Substitutions in a nanobody designed against ribosomal protein uS4

The target is small ribosomal subunit protein uS4 from Candidatus Berkelbacteria, possibly a single domain of it.

Target sequence: MDKCSLCRKHGTKLFLKGVRCTSPKCAFTRRNYLPGDHGAKNQNPRKSEYGRQMQEKQKAKAEYGLREREFAKIFNNASKSREQTGEELLKLLELRFDNILYRLGWAVSRTQAKQLISHRKIMINDQPSNISSMVLKPHDKITPKKSDDIKVTKVTVPKWLKAEGKKTEALVDHVPLRTEIDTDLDEQLIIEFYRR

Starting nanobody, numbered sequentially along the chain: EVQLQESGGGLVQAGGSLRLSCAASGSISNRKRLGWYRQAPGKQREVVAVITATGSAYYVDSVKGRFTISRDNAKNTVYLQMNSLKPEDTAVYYCNVLANPREPDGEWGKGTLVTVSS

Co-folded model of the target and the binder:
Amino acid sequence: MDKCSLCRKHGTKLFLKGVRCTSPKCAFTRRNYLPGDHGAKNQNPRKSEYGRQMQEKQKAKAEYGLREREFAKIFNNASKSREQTGEELLKLLELRFDNILYRLGWAVSRTQAKQLISHRKIMINDQPSNISSMVLKPHDKITPKKSDDIKVTKVTVPKWLKAEGKKTEALVDHVPLRTEIDTDLDEQLIIEFYRR
Amino acid sequence: EVQLQESGGGLVQAGGSLRLSCAASGSISNRKRLGWYRQAPGKQREVVAVITATGSAYYVDSVKGRFTISRDNAKNTVYLQMNSLKPEDTAVYYCNVLANPREPDGEWGKGTLVTVSS
């Protein structure tokens, strides 16, 4: 399934194609119904409880660029916080090194962020890292190895990150609050999927 | 595309209550997160409350315990019940889908003005 069909399948923009998703050429902007020849006729098909839960999990995986094994591991870590599994899941997803580069606008997509990291173009606390799945914590400093290695896209940076003026330098300010996490996910459905 | 329009604002004394409504031009049952936002004069628009499709509600600390967000998918409406209002709650209130940092803020509605007198 192409990346734009994923947006229509999940009923929201996933921004898998970077700047193209903000343009009039975005397929979701032009046609926001289910993919396929009969997509317009199936705008809101009735879904089973299991189907709703599974689709929400698949949407989260698509949004953050994760496969099932890795996503399930993150969920298991979040589930150690019994009362706050949903919030903890989203916090762990947002604090991933690759996601942070995307939120800072240092990469146009999480795929590009992973490439920057794998090539050791980005430093955490003045040490290069190639681990996209690293979960950063408050006070971690993020800088490019060379300022020319990245091209910063103008975005609204989340309040839990601090970007230093025109320097390409950023800081994790605090663990993101749920009201600060800009994703169209219903984490309760994901929890219910894994508790079946 | 669903458009959202706010109503229910007005002038109220401190300690009073108001209920804001946000009417949608189409179905909101496929909207996973809806939120209320506010903008005081000279300040940036801020999130106040969000609600998920399953009804999980989250609030900023300044309104927690005083405000309640709810949704009625059958009526295509989102509500914000505001109790124990304070002068600091004075703002224009908006409903919308949470802002996406990769898109410019879209067209916000006119909002609904809430004025809390001391």
């Amino acid at each position: 399934m192409d990346k734009c069909s994923l947006c229509r399948k999940h009923g929201t923009k996933l921004f898998l194609k970077g700047v193209r998703c903000t343009s009039p050429k975005c397929a979701f902007t032009r046609r926001n119904y289910l993919p396929g020849d009969h997509g317009a006729k199936n705008q809101n098909p009735r879904k089973s409880e299991y189907g709703r839960q599974m689709q929400e999990k698949q949407k989260a995986k698509a949004e953050y660029g994760l496969r099932e094994r890795e996503f399930a591991k993150i969920f298991n870590n979040a589930s150690k916080s019994r009362e706050q599994t949903g919030e903890e899941l989203l916090k762990l997803l947002e604090l991933r090194f690759d996601n942070i580069l995307y939120r800072l606008g240092w990469a146009v997509s999480r795929t590009q962020a992973k490439q920057l990291i794998s090539h050791r173009k980005i430093m955490i606390n003045d040490q290069p890292s190639n681990i996209s799945s690293m979960v950063l914590k408050p006070h971690d400093k993020i800088t490019p190895k060379k300022s020319d290695d990245i091209k910063v896209t103008k975005v609204t940076v989340p309040k839990w990150l601090k970007a230093e003026g025109k320097k390409t330098e950023a800081l994790v300010d605090h663990v993101p609050l749920r009201t600060e996490i800009d994703t169209d996910l219903d984490e309760q459905l994901i929890i219910e999927f894994y508790r079946r | 595309e669903v458009q959202l329009q706010e109503s229910g604002g007005g002038l109220v004394q401190a300690g009073g209550s108001l209920r804001l409504s946000c009417a949608a031009s189409g179905s909101i049952s496929n909207r996973k997160r809806l939120g209320w936002y506010r903008q005081a004069p000279g300040k940036q628009r801020e999130v106040v409350a969000v609600i998920t499709a399953t009804g999980s509600a989250y609030y900023v600390d300044s309104v927690k315990g005083r405000f309640t967000i709810s949704r009625d998918n059958a009526k295509n409406t989102v509500y914000l019940q505001m109790n124990s209002l304070k002068p600091e709650d004075t703002a224009v209130y908006y409903c919308n889908v949470l802002a996406n940092p990769r898109e410019p803020d879209g067209e916000w509605g006119k909002g609904t003005l809430v004025t809390v007198s001391s």

Every structure and every effect on binding described here is a computed prediction, not a measurement.

The first variant changes the binder's arginine 102 to glycine, in CDR3, and is predicted to diminish binding severely. Arg102 lies against the target's Phe15, Tyr102, Val108 and Val155 and hydrogen-bonds to the backbone of target Tyr102 and Ala107. Glycine offers neither a long side chain for packing nor a polar tip, and the variant finds no reliable binding position. The starting design remains the reference.

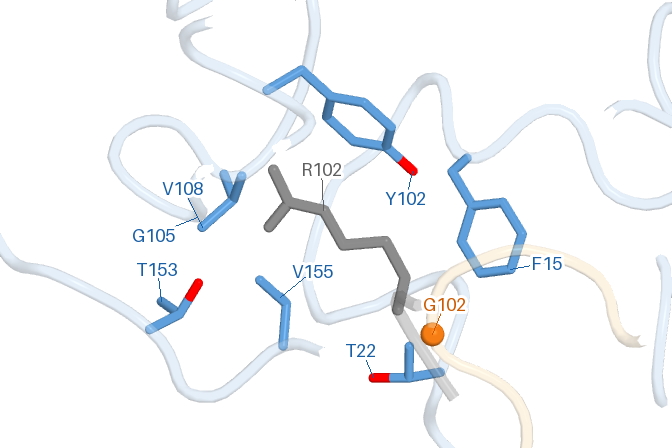
Arginine 102 to glycine near target Phe15, Tyr102, Val108 and Val155, with the old side chain in gray, the new in orange and target residues in blue. Throughout, dashed lines are the polar contacts of just the one model drawn; the text counts only contacts that most of the models share.

Changing the neighboring glutamate 103 to arginine is expected to enhance affinity. Glu103 forms a salt bridge with the target's Lys13 and rests on Phe15, whereas Arg103 only grazes Thr156. Elsewhere, binder Lys32 gains contact with target Leu185, and binder Leu98 with Asp182. The salt bridge is evidently dispensable, and the benefit may come from these adjustments more than from the arginine itself. This variant becomes the reference.

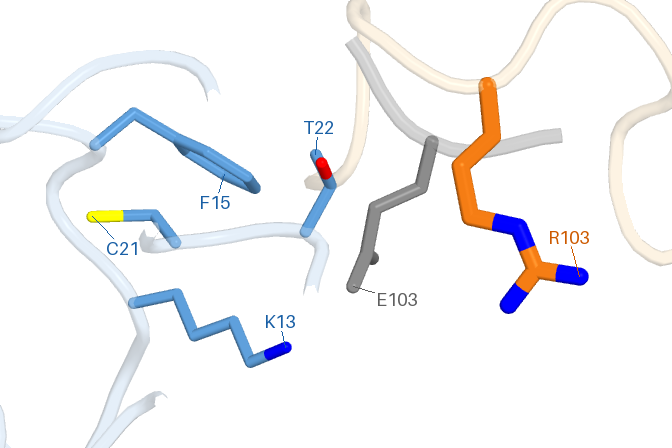
Glutamate 103 to arginine, with target Lys13, Phe15, Cys21 and Thr22.

Substituting CDR2 tyrosine 58 to leucine is predicted to be highly damaging. The tyrosine packs against the target's Arg178 and hydrogen-bonds to Glu187. Leucine lacks both the flat ring and the hydroxyl, and either loss could explain why the complex can no longer be modelled with confidence. Tyr58 stays.

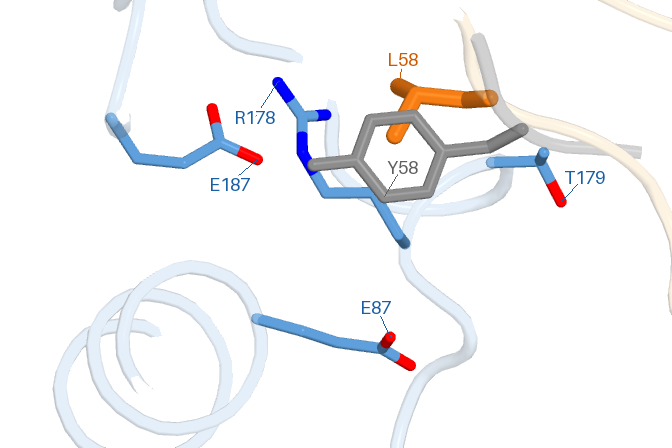
Tyrosine 58 to leucine, with target Glu87, Arg178, Thr179 and Glu187.

A variant changing asparagine 100 to tyrosine, in CDR3, outperforms the reference in silico. Asn100 touches the target's Phe15, but Tyr100 makes no consistent contact at this stage, and binder Arg102 also leaves Phe15. The contacts do not explain the improvement. Tyr100 is carried forward.

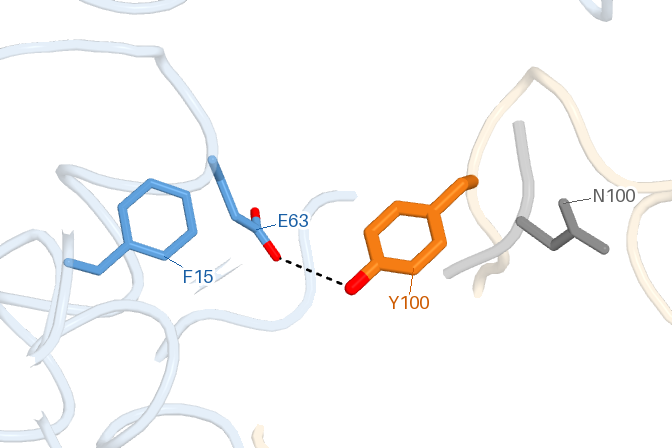
Asparagine 100 to tyrosine, with target Phe15 and Glu63.

Two substitutions together, arginine 31 to lysine in CDR1 and threonine 52 to tyrosine in CDR2, are far inferior by the score, and no dependable complex emerges. Arg31 only brushes the target's Asp184, while Thr52 sits against Asp186 and hydrogen-bonds to it. A bulky ring in place of that small hydroxyl side chain could crowd the target loop, though this variant cannot separate the two effects. Neither is kept.

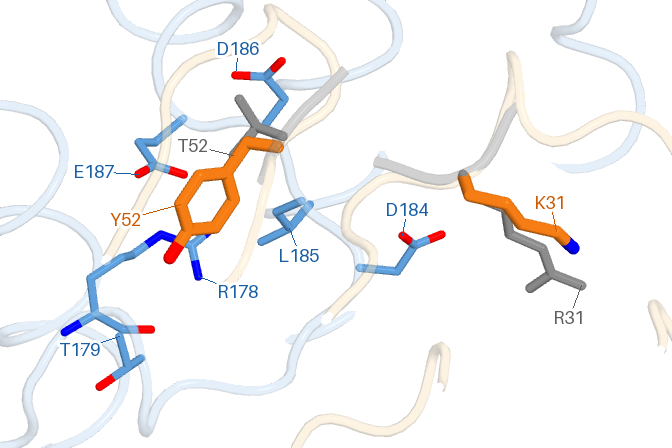
Threonine 52 to tyrosine and arginine 31 to lysine, laid onto the earlier design's pose, with target Arg178, Thr179 and Asp184 to Glu187.

In CDR1, changing arginine 33 to asparagine is predicted to boost binding. Arg33 hydrogen-bonds to the backbone of the target's Thr179 and Ile181, but brings its positive charge close to Arg178. Asn33 bonds instead to the backbone of Thr183 and Leu185 and packs against Asp184. A short, neutral amide can both donate and accept hydrogen bonds, and probably suits this loop while relieving the repulsion. Binder Lys32 also trades its salt bridge with target Glu56 for one with Asp184, moving away from the like charge of Lys59. The variant is the new reference.

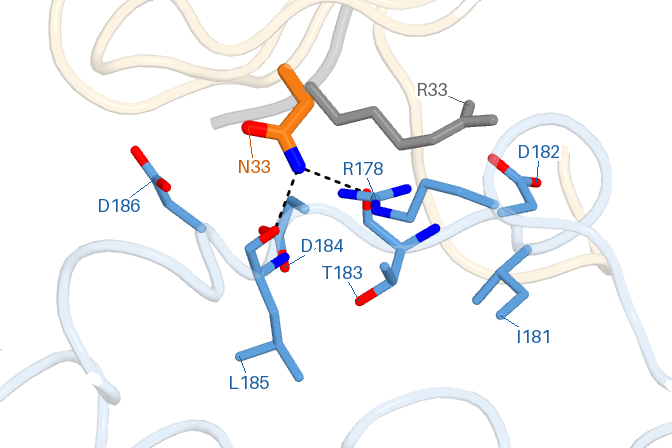
Arginine 33 to asparagine, with target Arg178 and Ile181 to Asp186.

The pairing of alanine 53 to serine in CDR2 with alanine 99 to proline in CDR3 is predicted to be advantageous. Ala53 hardly reaches the target's Arg52 and Asp186, whereas Ser53 hydrogen-bonds to both, and binder Thr52 gains a bond to Asp186. Pro99 loses the backbone bond that Ala99 makes to target Asp182, but the backbone of binder Tyr100 takes up that partner. Serine plausibly adds polar complementarity and proline may stiffen the loop, although their contributions cannot be separated. Both enter the reference.

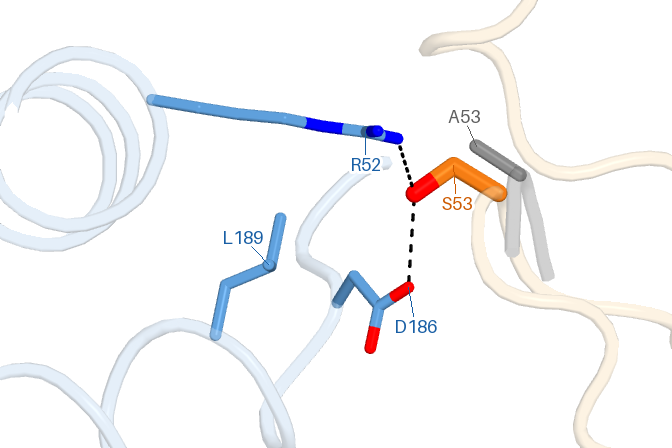
Alanine 53 to serine, with the old binder laid onto the new pose and target Arg52, Asp186 and Leu189.

Changing CDR3 leucine 98 to proline is expected to reduce affinity. Leu98 packs against the target's Asp182, which Pro98 scarcely touches, and the binder shifts on the target. Its Arg31 loses a hydrogen bond to Gln55, and its Lys32 leaves the backbone of Gly11 to return to Glu56, near Lys59. Lost packing or a constrained backbone at the base of CDR3 may cause the shift. Leu98 is retained.

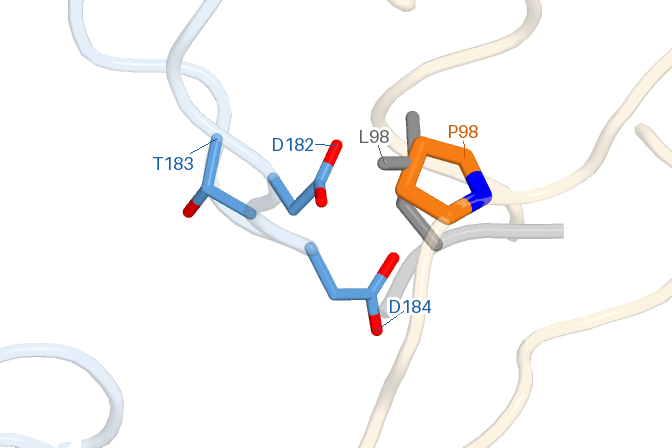
Leucine 98 to proline, with target Asp182, Thr183 and Asp184.

With tyrosine 58 to leucine and arginine 102 to glycine combined, the binder underperforms badly in silico. In the reference, Tyr58 contacts the target's Glu87, Arg178 and Glu187, while Arg102 engages target Tyr102, Ala107, Val155 and Thr156. Without them there is no credible docking arrangement, as with each substitution alone. The gains made since then do not compensate, and the reference stands.

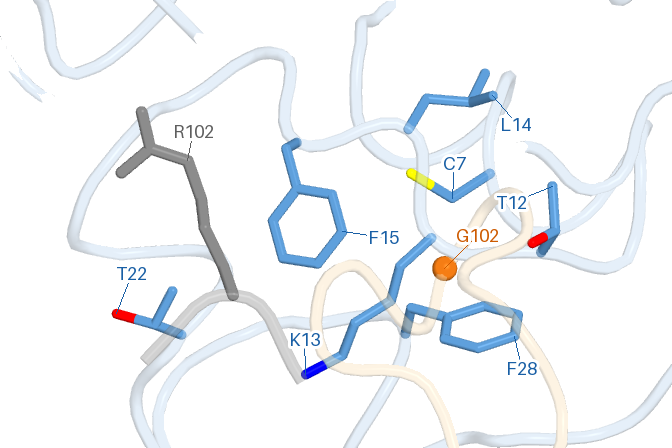
Arginine 102 to glycine, laid onto the earlier design's pose, with target residues including Thr12, Lys13, Phe15 and Thr22.

The substitution of CDR2 serine 56 to arginine is predicted to be tolerated, with no clear gain or loss. Ser56 has no persistent partner. The longer arginine reaches the target's Gln188, and binder Pro99 settles against Asp182. Position 56 seems peripheral, with room for a large side chain but little reward for this one. Ser56 stays.

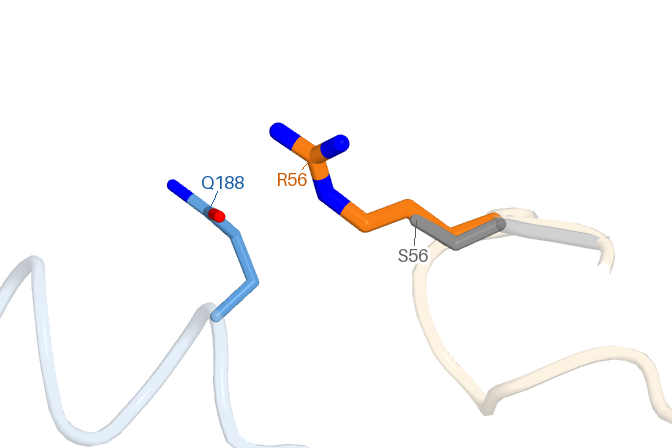
Serine 56 to arginine, with target Gln188.

Reverting asparagine 33 to arginine is expected to reduce affinity sharply. Arginine keeps a hydrogen bond to the backbone of the target's Thr183, but loses those to Asp184 and Leu185 and again approaches Arg178. The salt bridge from binder Lys32 to Asp184 disappears, as do the bonds from binder Arg31 to Gln55 and from Ser53 to target Arg52. A long, positive side chain here appears to unsettle the surrounding network, and the reference keeps Asn33.

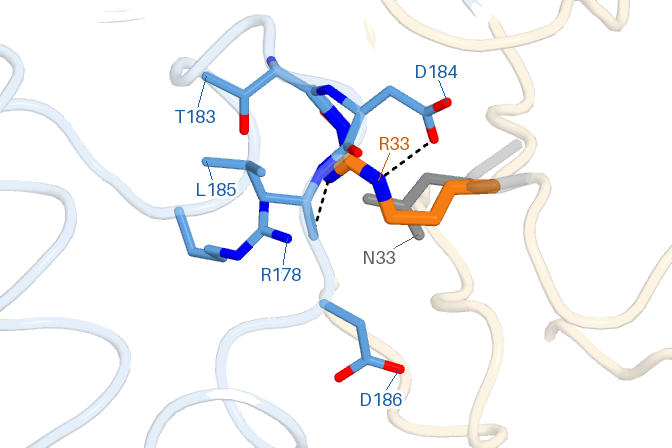
Asparagine 33 to arginine, with target Arg178 and Thr183 to Asp186.

A variant carrying asparagine 33 to leucine and serine 53 to asparagine is markedly inferior by the score. Leu33 packs against the target's Arg178 and Asp184, but its nonpolar side chain cannot bond to the backbone of Thr183 and Leu185. Asn53 keeps its own backbone bond to Asp186 while losing the serine's side-chain bonds to that residue and target Arg52. Binder Arg31 and Lys32 also lose their bonds to Gln55 and Gly11. Either substitution could be responsible, and neither is adopted.

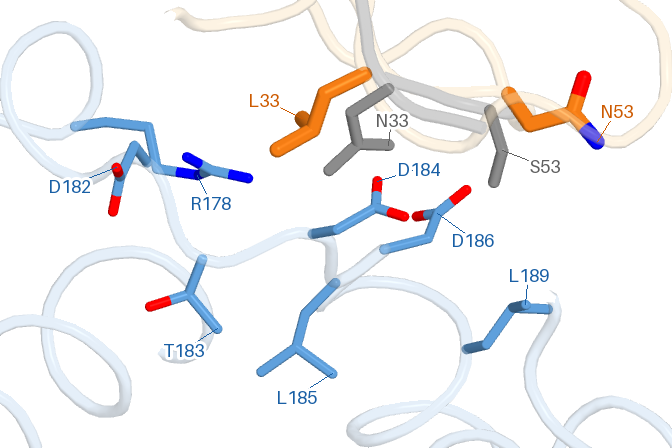
Asparagine 33 to leucine and serine 53 to asparagine, with target Arg178, Asp182 to Asp186 and Leu189.

On its own, arginine 31 to lysine is predicted to leave binding about the same. Arg31 now forms a salt bridge with the target's Glu56 and a hydrogen bond with Gln55, but lies near the positive Lys47, Arg52 and Lys59. Lys31 gives up both bonds and stays close only to Lys47, so lost attraction and reduced repulsion may cancel. This points to Tyr52 as the likelier culprit in the earlier pair, although the background differs. The reference is unchanged.

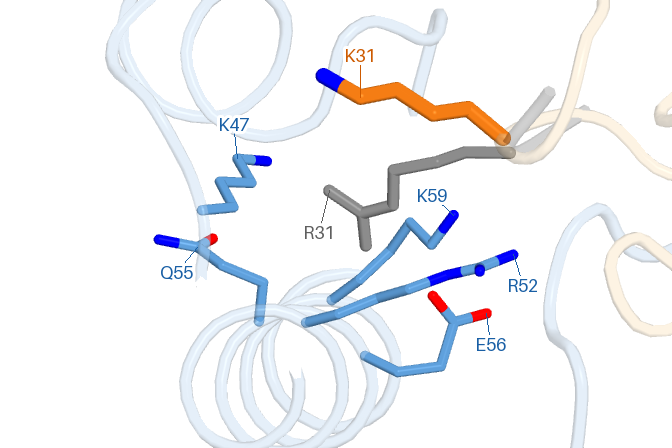
Arginine 31 to lysine, with target Lys47, Arg52, Gln55, Glu56 and Lys59.

When arginine 31 to lysine is joined by threonine 54 to arginine in CDR2, the variant underperforms in silico. Lys31 keeps the bond to the target's Gln55 but not the bridge to Glu56. Arg54 gains salt bridges with Glu49 and Glu192, yet loses the threonine's side-chain bond to Asp186 and comes near target Arg52. Binder Ser53 loses its bond to that arginine and its backbone bond to Asp186. Since Lys31 alone is neutral, Arg54 is the probable cause, its salt bridges apparently worth less than the hydrogen bonds lost. The pair is set aside.

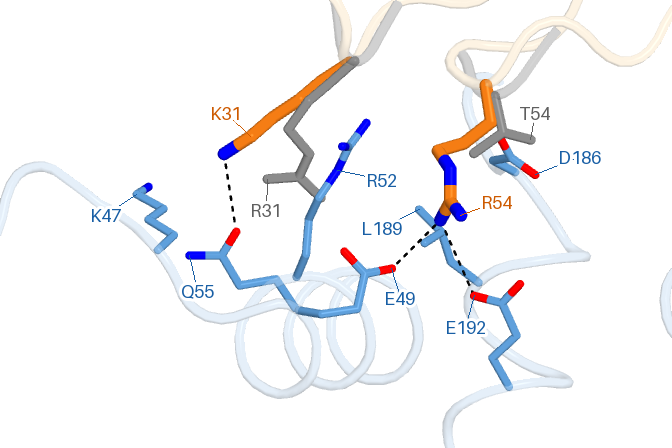
Threonine 54 to arginine and arginine 31 to lysine, with target residues including Glu49, Arg52, Gln55, Asp186 and Glu192.

Changing asparagine 33 to lysine is predicted to diminish binding greatly. Like arginine, lysine bonds to the backbone of the target's Thr183, misses Leu185 and places a positive charge near Arg178. Binder Lys32 loses both Gly11 and Asp184, and Ser53 loses target Arg52. The shared pattern suggests that length, positive charge or both are at fault. Asn33 remains.

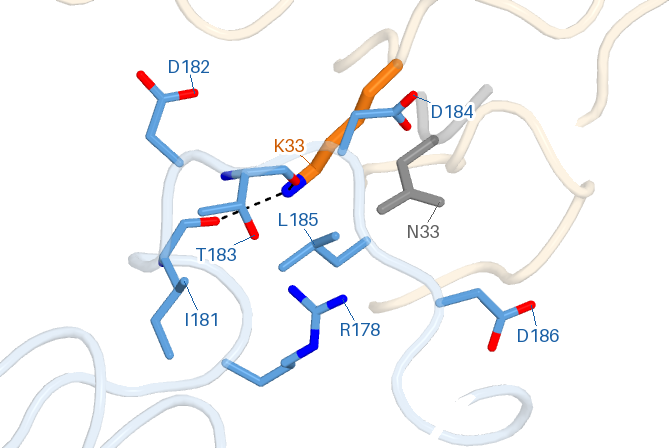
Asparagine 33 to lysine, with target Arg178 and Ile181 to Asp186.

The substitution of tyrosine 58 to phenylalanine is level with the reference by the score. Phe58 still packs against the target's Arg178, though the hydrogen bond to Glu187 and the contact with Glu87 are gone. Set beside the leucine result, this suggests that the aromatic ring matters far more than the hydroxyl, perhaps because a flat ring lies well against an arginine. Tyr58 is kept.

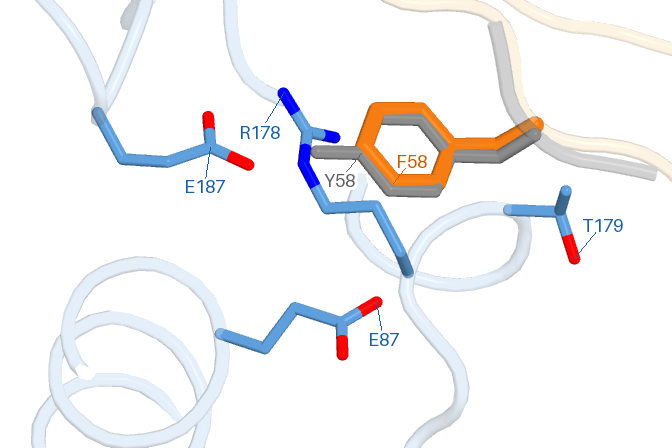
Tyrosine 58 to phenylalanine, with target Glu87, Arg178, Thr179 and Glu187.

The best design overall is the standing reference, which carries Asn33, Ser53, Pro99, Tyr100 and Arg103. It is far superior to the start by the score, and its interface is predicted with confidence.

Final sequence: EVQLQESGGGLVQAGGSLRLSCAASGSISNRKNLGWYRQAPGKQREVVAVITSTGSAYYVDSVKGRFTISRDNAKNTVYLQMNSLKPEDTAVYYCNVLPYPRRPDGEWGKGTLVTVSS

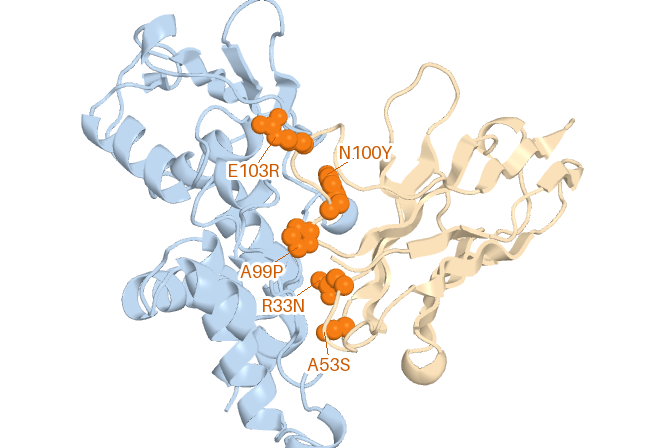
The final complex, with the target in pale blue, the binder in pale orange and side chains that differ from the start as orange spheres.

The predictions favor a binder that grips the target's acidic loop from Asp182 to Asp186, largely through short polar side chains. Asparagine at binder position 33 bonds to the loop's backbone, Lys32 pairs with Asp184, and the small hydroxyl residues Thr52, Ser53 and Thr54 gather around Asp186. Leu98 and Tyr100 rest against Asp182. Two larger anchors complete the interface: an aromatic ring at 58 against target Arg178, and arginine at 102 reaching target Tyr102, Ala107 and Val155. Arginine is preferred to glutamate at 103, while positions 31 and 56 accept the alternatives tried.

The predictions disfavor long positive side chains at 33, leucine at 58, proline at 98 and glycine at 102. Enlarging residues 52 to 54 also looks unfavorable, though that evidence comes only from paired substitutions. An added salt bridge is not expected to help if it costs the close hydrogen bonds around the acidic loop.